Client: The target is the UBC core domain of the NEDD8-conjugating enzyme Ubc12 from Dictyostelium discoideum: PAELRAQKDIDEMEVPTGCAVSFKDTNDILNFNLSITPTDGLYQSATFQFTINIPSTYPYDPPKVHCDTLVYHPNIDLEGHVCLNILRQDWMPVLNIGTVIFGLMTLFLEPNPDDPLNKDAAQLMIDNKKTFEANVRQSLRGGYI

The starting minibinder is: GEKEIQKEVKKIFIKAAKQYAGPKNKQLLELTLELYDELKEDPYALLAFVGILAKSGKINPKTIKILQKEIIKYYKKKEAQ

Predicted starting complex, target first:
Amino acid sequence: PAELRAQKDIDEMEVPTGCAVSFKDTNDILNFNLSITPTDGLYQSATFQFTINIPSTYPYDPPKVHCDTLVYHPNIDLEGHVCLNILRQDWMPVLNIGTVIFGLMTLFLEPNPDDPLNKDAAQLMIDNKKTFEANVRQSLRGGYI
Amino acid sequence: GEKEIQKEVKKIFIKAAKQYAGPKNKQLLELTLELYDELKEDPYALLAFVGILAKSGKINPKTIKILQKEIIKYYKKKEAQ
């Protein structure tokens, strides 16, 4: 059952530096919030909020992830959808919630223009990396898009 | 023995993790090594993680092949006991 496996994953994982998991209802471990504050890279020192929904078919189906923070990022669109291969075609039931958190932090440490969800941001990253970086910095300073 | 193989797996994984993160991304390296420590007792999870890292294209393919071989060797020896 999804609850037993999710509880095991949560009990055994070590939440990485810069990440925090919080539960609105400690009796509902299948729905929780994740905050990510990278300490390196272009997105460092900003905090991004995610909603994580564990399906009843977990671990055979991956967690569902939504980015609640508006962010200028090649792999996250303006509606908060997240493109991460381990949440889609690369998911395997042997993976766990800790691996999902790893993948989400990695998006901010190494944005991937080769698998875009925000195609305009990804194309700019390829065509003119310095302008892309300036746009990210400006969006973080003045608010979000 | 078993402990020597386990040390060799960790040594090769650290080499792979450094290639994956690169010299300037300290948080990514720390993150990668922390997940390794979490997964190292479950060979299927560890092999899956190594496969994910390999898809980045950042790690020398020879290092990946050696690492996968040593992980399999370690756990086959452990199961035989």

Consultant: All the structures and outcomes we discuss are computed predictions, not laboratory measurements.

Client: The first variant is L35M/Y75K. The binder's L35, on helix 2, rests against target T99 and F102, while Y75, on helix 4, has no lasting contact with the target. How does it fare?

Consultant: Predicted affinity rises, and this becomes the incumbent, the design that further mutations build on. M35 keeps both contacts and also reaches target G98, perhaps because the longer, flexible methionine fits where glycine leaves room. K75 stays out of the interface, so M35 is the likelier contributor, though the pairing leaves that open.

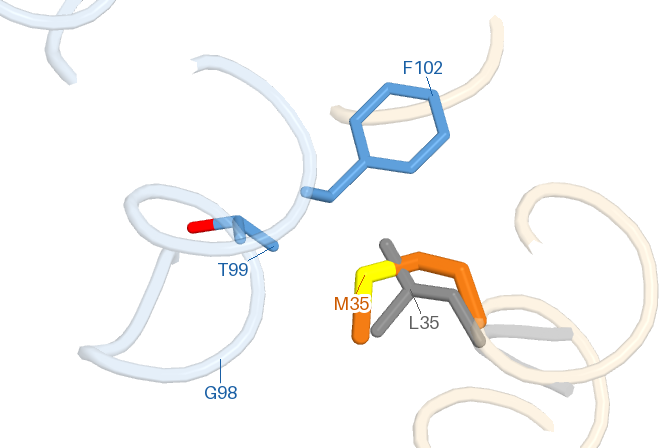
L35M beside target G98, T99 and F102, with the old side chain gray, the new one orange and target residues blue. Each close-up shows one of several predicted models, with close polar atoms joined by dashes; the text follows the consensus of the predictions, so the two can differ.

Client: What about M35T/L39V? M35 spans target G98, T99 and F102, and L39 only grazes target N96.

Consultant: The pair is computed to be unfavorable, so the incumbent stays. T35 retains only F102, and V39 just brushes target N96 and T99. Threonine is probably too short and polar to cover the surface that methionine does.

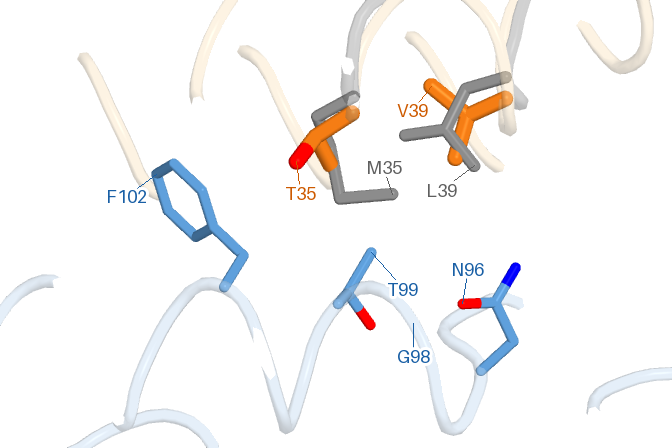
M35T/L39V with target N96, G98, T99 and F102.

Client: And Q27E/M35L? Besides reverting M35, it changes Q27, which hydrogen-bonds to the backbone of target T17, T39 and D40 and lies against target M105 and L109.

Consultant: Predicted affinity falls sharply, and the variant is dropped. The binder cannot be placed reliably, so its new contacts are unknown. Since the starting design accommodates L35, suspicion falls on Q27E. Glutamate lacks glutamine's amide hydrogen-bond donor and would bring a negative charge close to target D40.

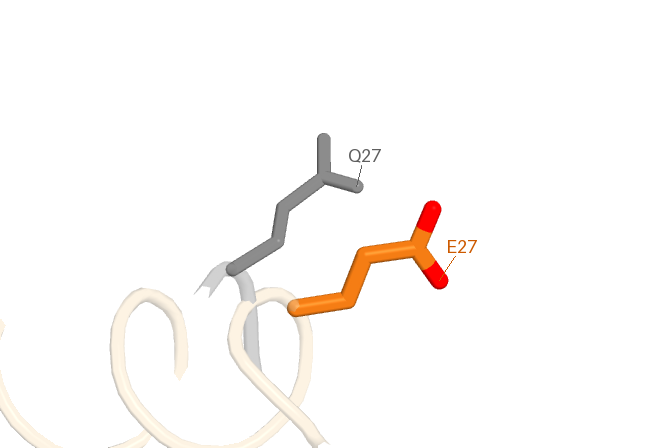
Q27E, with the old binder laid onto the new pose and no target residue close enough to draw.

Client: In K26P/Y44E, the original K26 hydrogen-bonds through its backbone to target D40, and Y44, on helix 3, skims target V94. What happens?

Consultant: There is a slight rise in predicted affinity, and both mutations join the incumbent. Proline has no backbone NH to donate, and P26 instead sits against D40, while E44 makes fuller contact with V94. Proline may steady the start of helix 2, but either mutation could account for the gain.

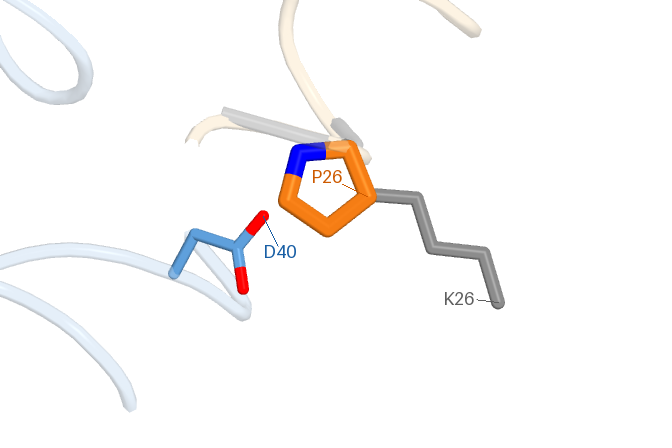
K26P next to target D40.

Client: How does K55R/K58R compare? K55, on helix 3, forms a salt bridge with target D90, and K58, in a loop, forms one with target E110.

Consultant: Predicted affinity is about level, so the lysines stay. Both salt bridges survive, and R58 also leans on E110, while some contacts elsewhere slip. Positive charge seems to matter more here than which side chain supplies it.

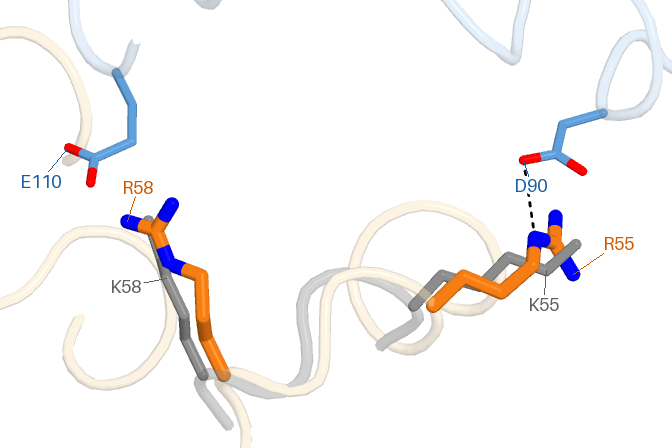
K55R/K58R with target D90 and E110.

Client: Take E30H/E44S. E30, on helix 2, lightly touches target T17, and E44 rests on target V94.

Consultant: That is computed to be slightly unfavorable and is not kept. H30 has no persistent partner, S44 hardly reaches V94, and binder Y20 loses target F102. The small cost may reflect this thinner contact, though it cannot be assigned to either mutation.

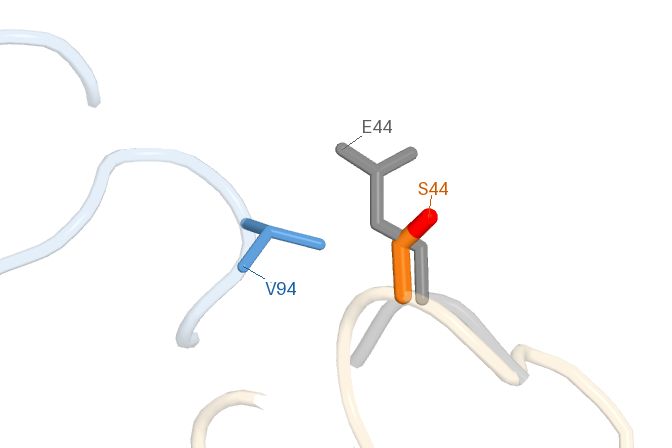
E44S beside target V94.

Client: What of E38I/K55R? E38, on helix 2, lies against target M13, and K55 pairs with target D90.

Consultant: The fall in predicted affinity is large, and the incumbent stands. R55 keeps the salt bridge, but I38 leaves M13 and only grazes target E14. As K55R appears tolerated alongside K58R, E38I is the likelier cause. A branched hydrophobic side chain may be a poor match for this partly acidic target loop.

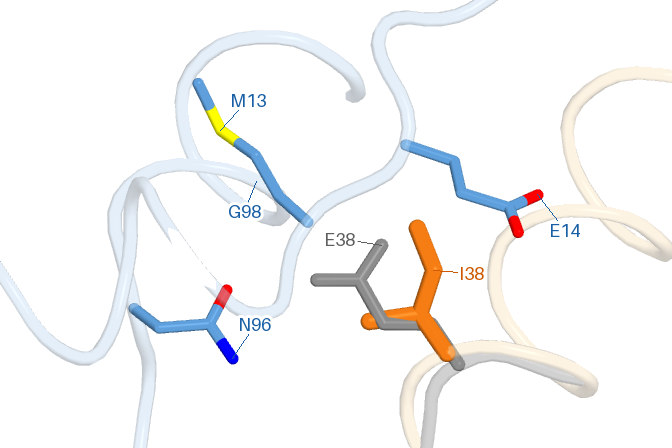
E38I among target M13, E14, N96 and G98.

Client: L53F is a single mutation on helix 3, where leucine contacts target F102. What does it do?

Consultant: It is computed to be strongly unfavorable, so L53 remains. F53 makes no stable target contact, and binder Y20 also comes away from F102. The rigid ring probably does not fit the leucine's space and disturbs the hydrophobic cluster around that target residue.

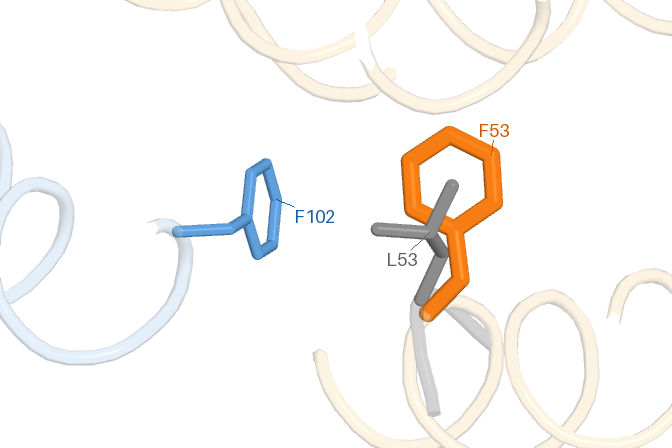
L53F with target F102.

Client: Next is E44L/A45I, on helix 3. E44 contacts target V94, which A45 just brushes.

Consultant: Predicted affinity falls steeply, and neither mutation is retained. No trustworthy bound arrangement emerges, so contacts cannot explain the result. Crowding by isoleucine and loss of the glutamate's charge are both possibilities.

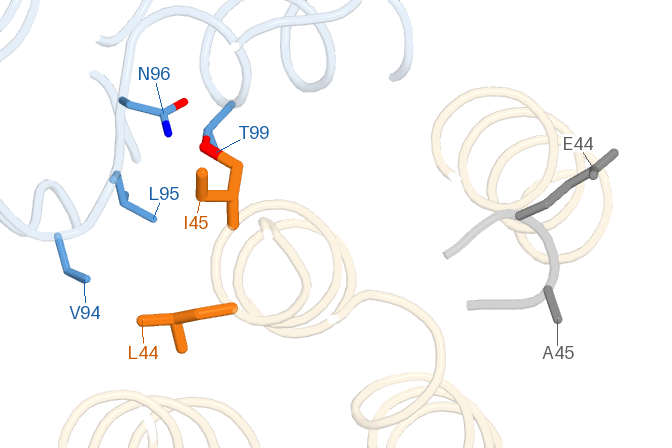
E44L/A45I near target V94, L95, N96 and T99, with the old binder laid onto the new pose.

Client: And Q27K/T32F? Q27 has its hydrogen bonds to target T17, T39 and D40, while T32, also on helix 2, makes marginal contact with target F102.

Consultant: This pair is computed to be highly unfavorable and is set aside. K27 touches target D40 and L109, but the hydrogen bonds are gone. F32 reaches F102, while binder Y20 and L53 both lose it. Lysine apparently cannot replace the amide, and the added ring may displace existing partners. Either could be costly.

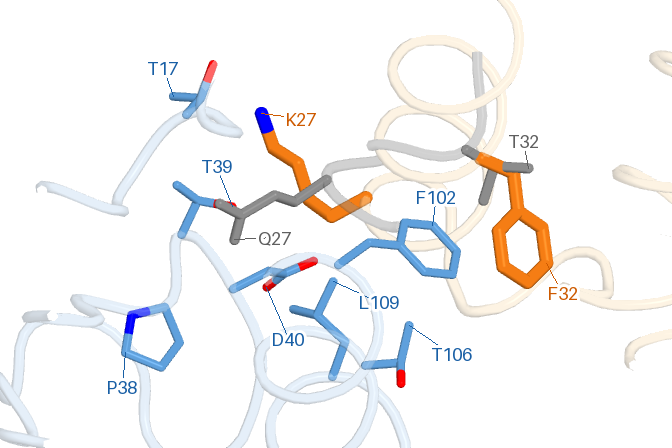
Q27K/T32F with target T17, P38, T39, D40, F102, T106 and L109.

Client: What does K58R do alone, at the salt bridge to target E110?

Consultant: It leaves predicted affinity essentially unchanged, and K58 stays. Arginine preserves the bridge and adds contact with E110, and binder N25 gains a hydrogen bond to the same residue, while binder E44 loses target V94. Either basic residue seems adequate.

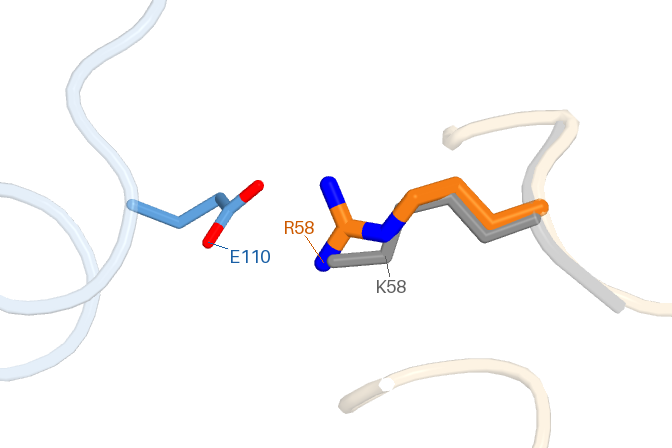
K58R beside target E110.

Client: Consider Y20W/E38L. Y20, on helix 1, meets target F102, and E38 meets target M13.

Consultant: Predicted affinity falls, leaving the incumbent in place. W20 keeps F102 and adds target T106, and L38 still touches M13, so the contacts do not explain the loss. Together with E38I, it suggests that position 38 prefers glutamate to a hydrophobic residue, although tryptophan's bulk could also contribute.

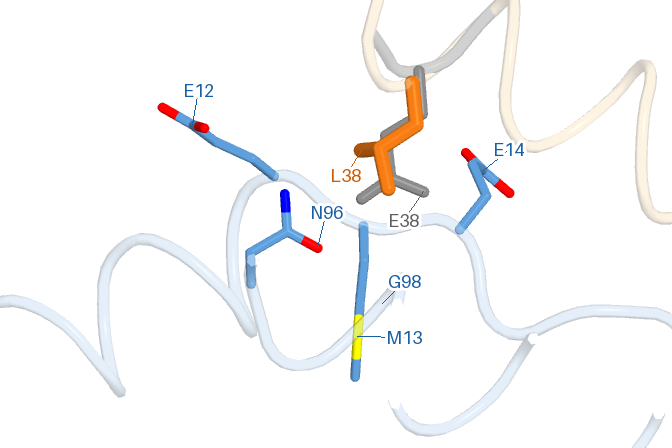
E38L among target E12, M13, E14, N96 and G98.

Client: How about E34Q? E34, on helix 2, has only glancing contact with target P16 and T17.

Consultant: The mutation is computed to be favorable and enters the incumbent. Q34 lies against target E14 and hydrogen-bonds to its backbone. Binder E38 now bonds to that backbone too, despite approaching a like charge. The neutral amide probably helps by supplying a donor and reducing negative charge beside an acidic loop.

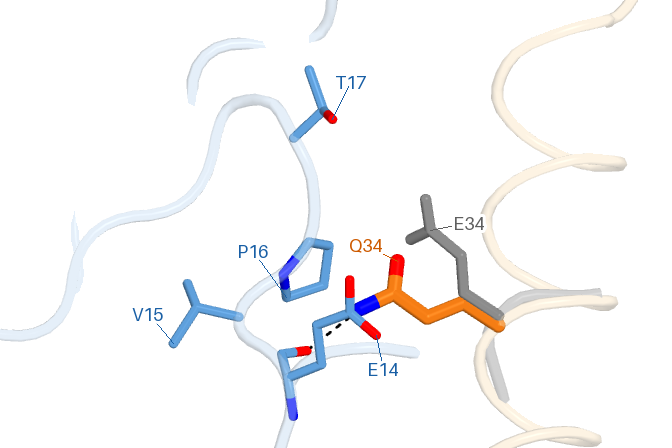
E34Q with target E14, V15, P16 and T17.

Client: And P26R, where the proline sits against target D40?

Consultant: Predicted affinity hardly moves, so P26 is kept. R26 restores the backbone hydrogen bond to D40 seen with lysine. That bond and proline's contact may be roughly interchangeable, which suggests a tolerant position.

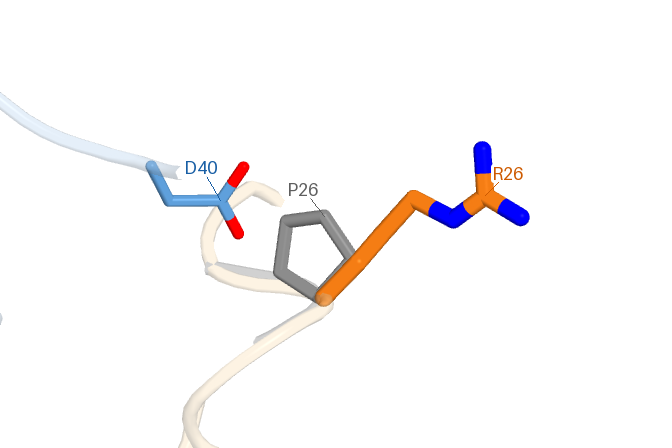
P26R next to target D40.

Client: What about T32M/E44L? T32 skims target F102, and E44 rests against target V94.

Consultant: It is computed to be very unfavorable, and the incumbent holds. M32 engages F102 and L44 keeps V94, but binder Y20, Q27 and E38 lose contact with target F102, M105 and M13, respectively. As with T32F, a larger residue may crowd the F102 cluster. Yet both variants containing E44L also fare poorly, so the blame cannot be divided.

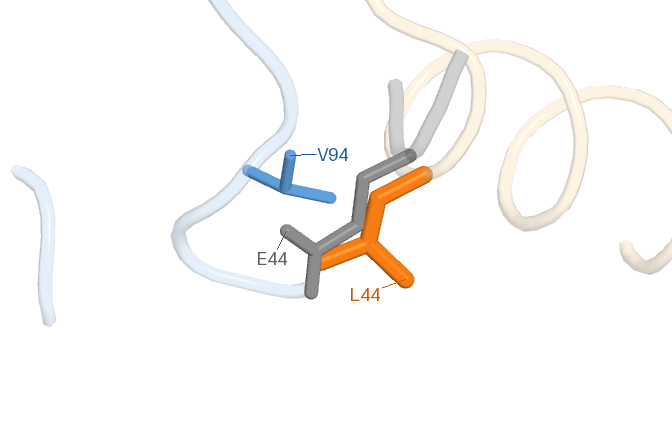
E44L beside target V94.

Client: Which design ranks best overall?

Consultant: The one carrying K26P/E34Q/L35M/Y44E/Y75K. Its predicted affinity is far above that of the start, and its interface is modelled with confidence. Its sequence is: GEKEIQKEVKKIFIKAAKQYAGPKNPQLLELTLQMYDELKEDPEALLAFVGILAKSGKINPKTIKILQKEIIKYKKKKEAQ

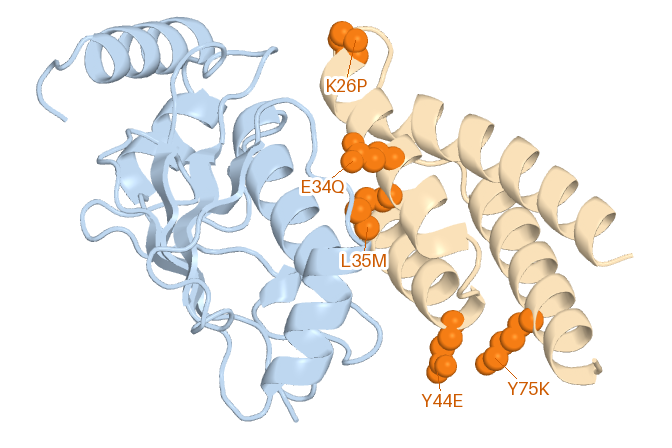
The final complex, with the target pale blue, the binder pale orange and side chains that differ from the start as orange spheres.

Client: So what does this target want from a binder?

Consultant: The predictions favor a closely fitted hydrophobic patch around target F102, formed by binder Y20, L31, M35, F49 and L53, with flexible methionine at 35 and leucine at 53. Binder L28 extends the patch to target T106 and L109, while binder A48 and I52 cover target M92, I86 and L95.

At the target's loops, they favor neutral amides that bond to backbone: binder Q27 for target T17, T39 and D40, and binder Q34 for target E14. Lysine or arginine serves at binder 55 and 58, opposite target D90 and E110. Glutamate looks preferable at binder 38 and 44, though that evidence comes only from paired mutations, and position 26 is permissive.

The predictions argue most directly against phenylalanine at binder 53. With less certainty about the individual cause, they also disfavor a charge at 27, a short polar residue at 35, added bulk at 32 or 45, and aliphatic replacements at 38 or 44.